# An Antibody Against a Glutathione S-Transferase-Like Protein

Let us begin with a phenylalanine. It sat on a loop of our target, a glutathione S-transferase-like protein from Gammaproteobacteria, and both chains of the starting antibody Fv gathered around it.

The target sequence: MSNLFQNLTTQSVTLYYSPTCGYCYRVLNAIEAMNLKIATENIRFNNEARVELYKGGGKTQVPALRIKDAEGKIHWMYESLDIIEFLETQFTSPTA

The starting design: VH: EVTLKESGPALVKPTQTLTLTCTFSGFSLDPIMVIDGWIRQPPGKALEWLANIIWNEENAYNPSLKNRLTISKDTSKNQVVLTMTNMDPVDTATYYCARWGFDGTAVWGQGTMVTVSS VL: DIQMTQSPSSLSASVGDRVTITCLASEDIDNELAWYQQKPGKAPKLLIYAADNLESGVPSRFSGSGSGTDYTLTISSLQPEDFATYYCQQYYFAPFTFGGGTKVEIK

However reasonable they sound, all the structures and binding outcomes here were computed, not measured. Antibody residues carry HC for heavy chain or LC for light chain, and unprefixed residues are the target's. Numbering runs sequentially along each chain.

That phenylalanine was F45, surrounded largely by CDR-H2. The light chain met R44 and R50, while CDR-H1 lay across P19, T20, G22 and Y25.

## HC A60F/LC F93Y

The first candidate, HC A60F/LC F93Y, ranked worse than the starting design, which remained the current lead. In CDR-L3, LC F93 had covered I43 through N47 as well as R50; tyrosine kept only N47 and R50. In CDR-H2, HC F60 touched F45 as alanine had, while HC N56 and HC E58 lost their hydrogen bonds to Y17. Added bulk may have crowded this loop, but we could not blame either substitution alone.

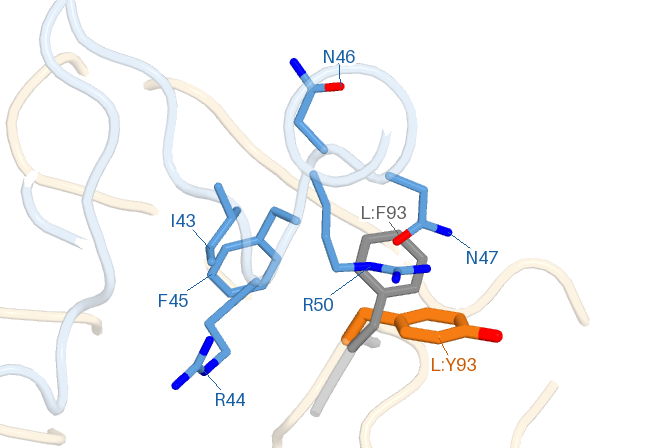
LC F93Y is shown beside target residues I43 to N47 and R50, with the old side chain gray, the new one orange and the target blue. Only one of the repeated predictions is pictured each time, with dashes for its possible hydrogen bonds; only those that persist from model to model count as bonds in the text.

## HC I54M

HC I54M ranked far better and became the current lead. Isoleucine at this CDR-H2 position had rested against P19 and F45; methionine kept both and reached Y17. Nearby, HC I32 gained N29 and HC M33 gained P19 and C24, although some contacts disappeared, including the hydrogen bond from HC N56 to Y17. A longer, flexible side chain probably let both loops settle onto this largely nonpolar surface.

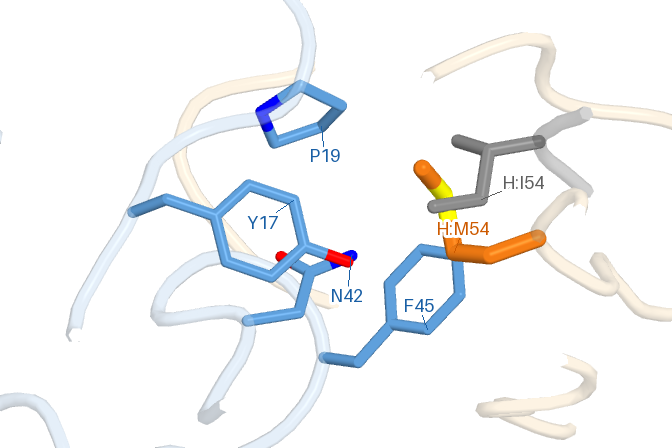
HC I54M is shown with target residues Y17, P19, N42 and F45.

## HC I32L

With HC I32L, the candidate ranked far worse and was dropped. HC I32, in CDR-H1, had lain along a target helix, touching Y25, L28, N29 and E32. The leucine version could not be placed reliably on the target, so we had no contacts to explain such a large response to moving one methyl branch.

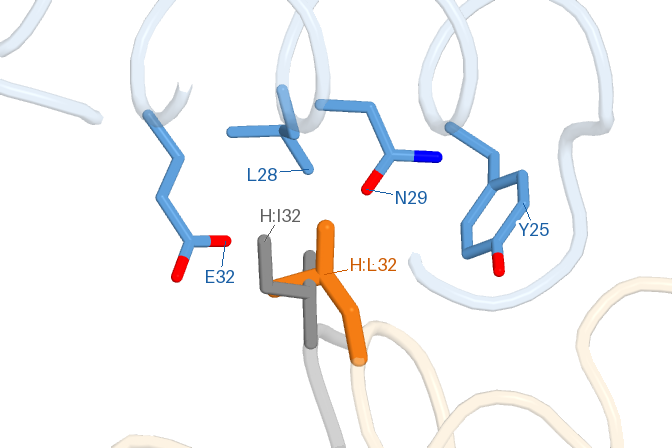
HC I32L appears beside target residues Y25, L28, N29 and E32.

## HC I32L/HC M54L

The pair HC I32L/HC M54L also ranked far worse than the current lead. It altered both the helix contact and the methionine against Y17, P19 and F45, and again no dependable complex emerged. Since HC I32L alone had done the same, we learned little about leucine at HC 54. Neither substitution was kept.

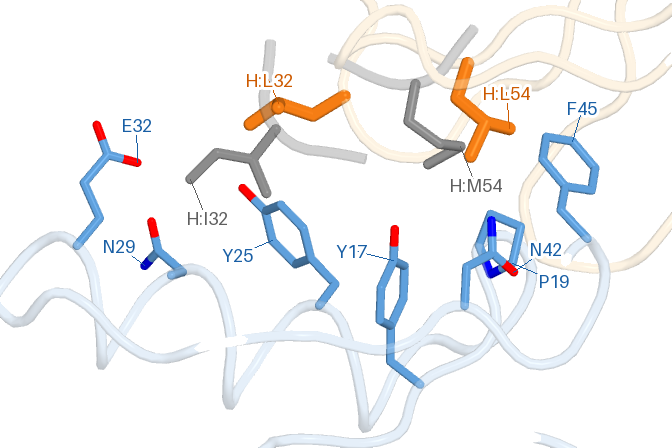
HC I32L/HC M54L is shown among target residues Y17, P19, Y25, N29, E32 and F45.

## HC F102Y

HC F102Y, in CDR-H3, left the ranking about the same and the current lead in place. Either ring lay against G22 and Y25, and the added hydroxyl found no hydrogen bond on the target. Packing between LC E32 and R44, and between LC Y91 and T20, was lost at no evident cost.

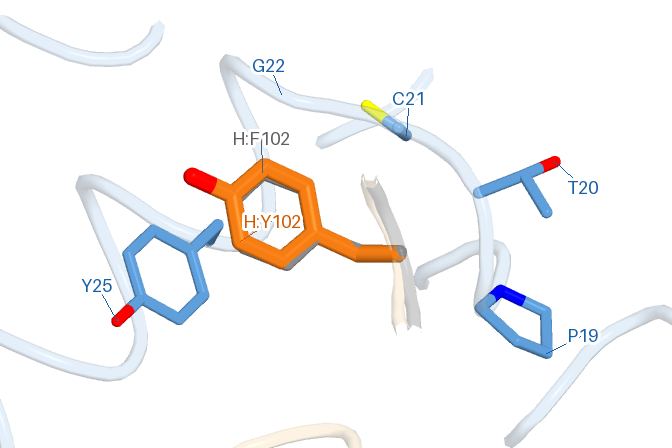
HC F102Y is shown with target residues P19 to G22 and Y25.

## HC F102Y/LC F93I

Together, HC F102Y/LC F93I ranked better, and both were carried forward. HC Y102 preserved the contacts with G22 and Y25. LC F93 had by now been touching R44 and R50, whereas isoleucine touched R44 and N47. Remember that the tyrosine alone had made little difference. That pointed to LC I93, by itself or in cooperation with it, perhaps because a smaller aliphatic group fitted this loop more comfortably.

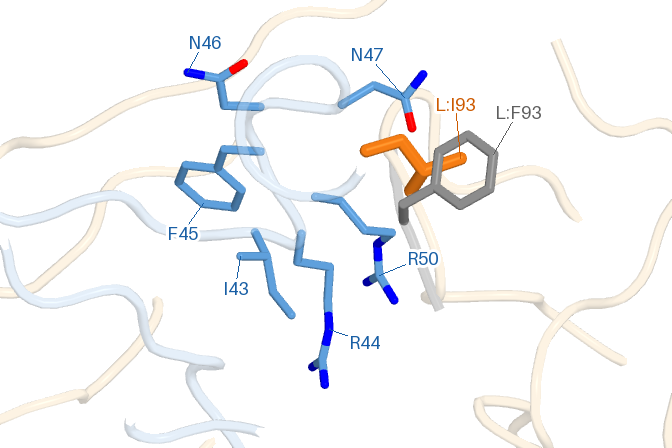
LC F93I appears alongside target residues I43 to N47 and R50.

## HC Y102L/LC Y91I

Next came HC Y102L/LC Y91I, which ranked worse and was set aside. HC L102 kept Y25 but exchanged G22 for T20. In CDR-L3, LC I91 retained the backbone hydrogen bond to R44 but lost the tyrosine's packing against it. Flat rings often lie well against glycine and arginine, so either loss could have mattered.

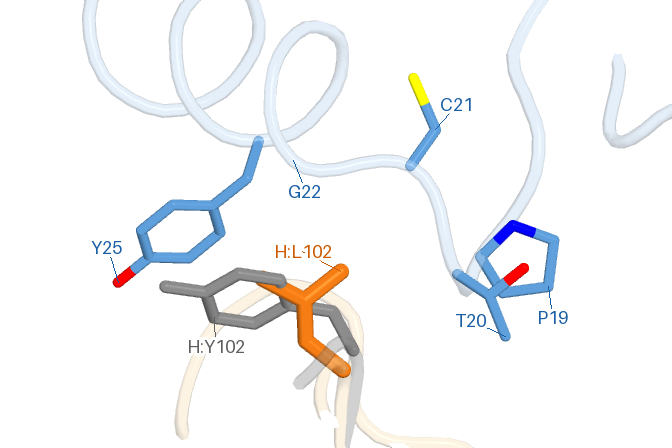
HC Y102L is shown beside target residues P19 to G22 and Y25.

## HC M33G

The HC M33G candidate ranked far worse and went no further. From CDR-H1, methionine had reached Y17, P19, C24, Y25 and L28. Glycine offered only a backbone hydrogen bond to Y25, and neighboring HC I32 lost N29. Removing the side chain probably left a hydrophobic hollow empty and may also have loosened the loop.

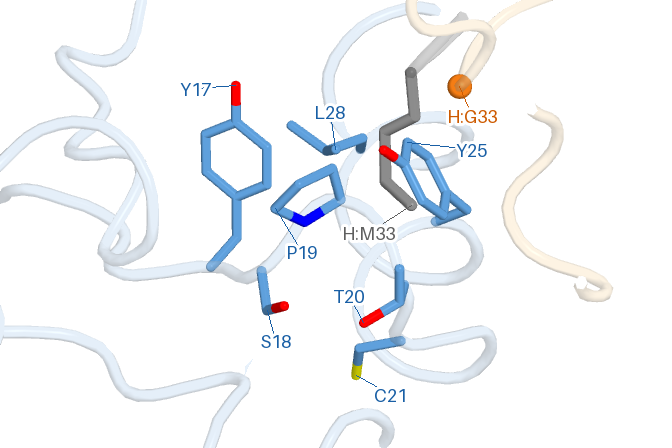
HC M33G appears with target residues Y17 to C21, Y25 and L28.

## HC M33F/HC Y102F

HC M33F/HC Y102F likewise ranked far worse, so the current lead stood. HC F33 touched Y25, L28 and N29 but missed Y17, P19 and C24, while HC I32 lost most of its helix contacts. HC F102 kept Y25 and traded G22 for P19. The two rings had behaved alike at HC 102 earlier, so suspicion fell on a rigid HC F33 failing to fit where methionine had, though this pair could not prove it.

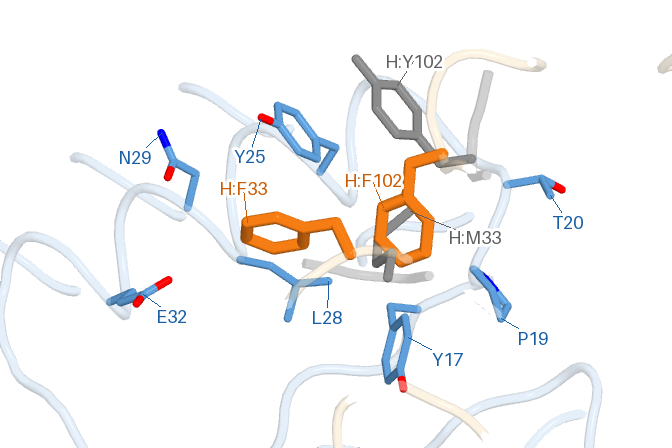
HC M33F/HC Y102F is shown among target residues Y17, P19, T20, Y25, L28 and N29.

## HC I32L/HC N59K

HC I32L/HC N59K ranked roughly level with the current lead and was not adopted. Leucine kept Y25, L28 and N29 but lost the target's E32. HC 59, in CDR-H2, only grazed F45 with either side chain, and HC E58 lost its hydrogen bond to T40. Why was leucine tolerated now? The contacts did not tell us.

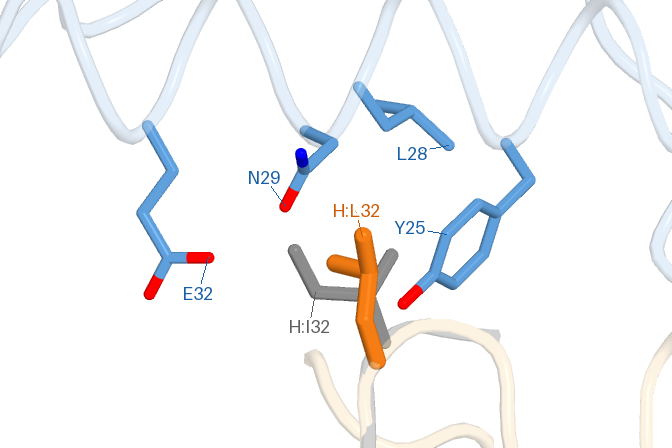
HC I32L is shown against target residues Y25, L28, N29 and E32.

## LC D30S/LC Y92E

The ranking hardly moved with LC D30S/LC Y92E, and neither was retained. LC 30, in CDR-L1, had no consistent target partner before or after. LC E92 kept the tyrosine's packing against R50, adding salt bridges to R44 and R50 and a backbone hydrogen bond to R44. The cost of stripping water from those charges may have offset their attraction.

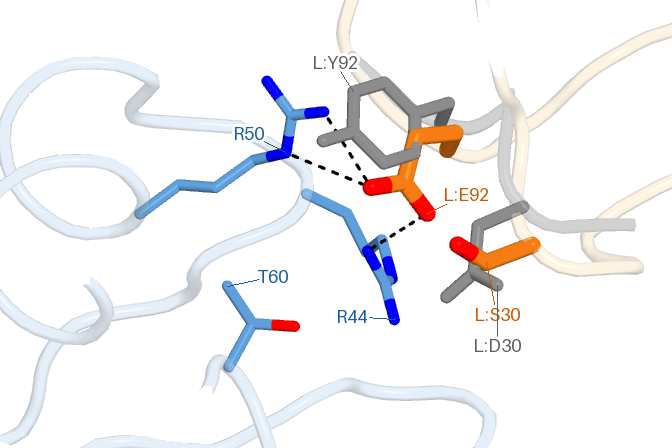
LC D30S/LC Y92E appears with target residues R44, R50 and T60.

## HC I35E

HC I35E ranked better and took over as the current lead. Isoleucine at this CDR-H1 position had touched only P19; glutamate touched F45 too. Notice that no salt bridge appeared here. The longer reach may have helped, while the role of the charge remained unclear.

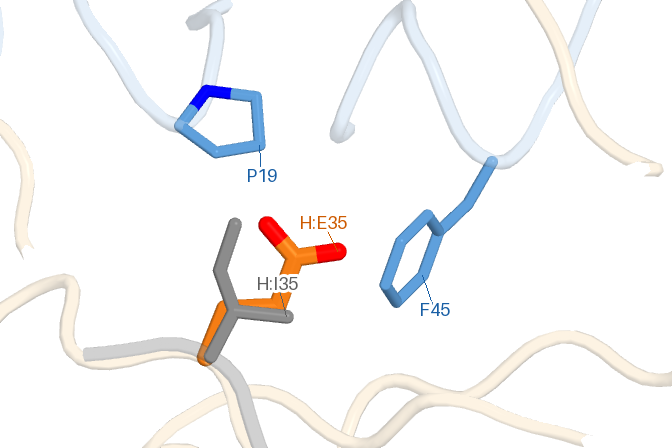
HC I35E is shown with target residues P19 and F45.

## HC M54T

With HC M54T, the design ranked worse, so methionine stayed. Threonine held on to F45 but lost P19. Polar contacts shifted as well: HC E35 gained a salt bridge to R44, while HC E58 lost its hydrogen bond to T40. Like the original isoleucine, threonine branches close to the backbone, and it probably lacked methionine's reach.

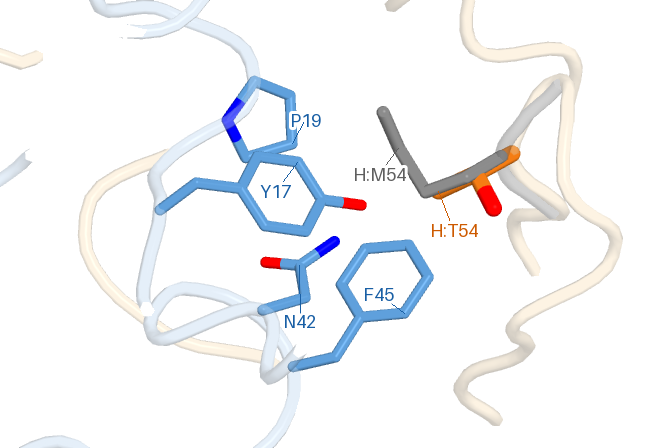
HC M54T appears among target residues Y17, P19, N42 and F45.

## HC I32L

On this current lead, HC I32L ranked about the same and was not kept. Leucine again held Y25, L28 and N29 without the target's E32, and LC Y92 gained a hydrogen bond to R50. With no HC K59 present, the contrast with its earlier collapse suggested a dependence on the intervening substitutions, or uncertainty in the earlier prediction.

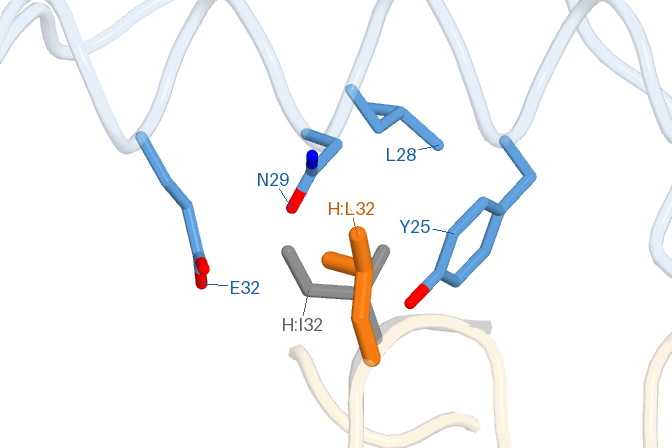
HC I32L is shown next to target residues Y25, L28, N29 and E32.

## HC I32V

HC I32V made no clear difference to the ranking, and isoleucine remained. Valine kept Y25, L28 and E32 on the target helix but lost N29, while HC M33 picked up Y17. The helix apparently accepted a smaller aliphatic partner here.

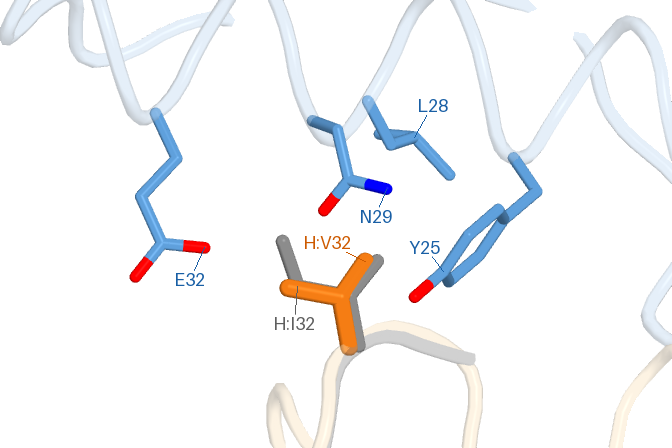
HC I32V appears beside target residues Y25, L28, N29 and E32.

## HC I53V

HC I53V ranked about even with the current lead and did not replace it. Both side chains at this CDR-H2 position merely brushed F45, so removing one carbon presumably changed little at the interface.

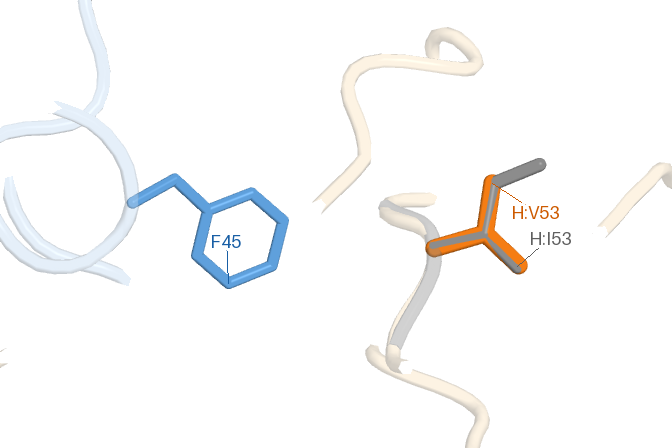
HC I53V is shown with target residue F45.

## HC I35E/HC I54M/HC F102Y/LC F93I

The best design overall carried these four substitutions. It ranked far better than the start, and its interface was predicted with confidence.

The final design: VH: EVTLKESGPALVKPTQTLTLTCTFSGFSLDPIMVEDGWIRQPPGKALEWLANIMWNEENAYNPSLKNRLTISKDTSKNQVVLTMTNMDPVDTATYYCARWGYDGTAVWGQGTMVTVSS VL: DIQMTQSPSSLSASVGDRVTITCLASEDIDNELAWYQQKPGKAPKLLIYAADNLESGVPSRFSGSGSGTDYTLTISSLQPEDFATYYCQQYYIAPFTFGGGTKVEIK

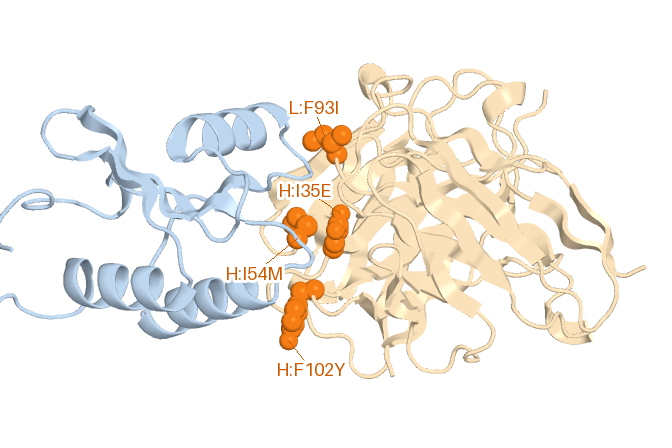
The whole final complex shows the target in pale blue, the antibody in pale orange and the substituted side chains as orange spheres.

So what did this target want? The predictions favored flexible methionines at HC 33 and HC 54, covering the nonpolar surface around P19, with glutamate at HC 35 spanning P19 and F45. They favored an aliphatic residue along the helix at HC 32, most dependably isoleucine, and a ring at HC 102 against G22 and Y25. Around R44, the preferred design combined isoleucine at LC 93, a salt bridge from LC E32 and backbone hydrogen bonds from LC Y91 and LC A94.

The predictions argued against glycine, and probably phenylalanine, at HC 33, against short branched residues at HC 54, against enlarging HC 60 and LC 93 together, and against removing the rings at HC 102 and LC 91 together. Extra salt bridges brought no clear predicted gain; the better designs appeared to depend on side chains with the right reach and shape.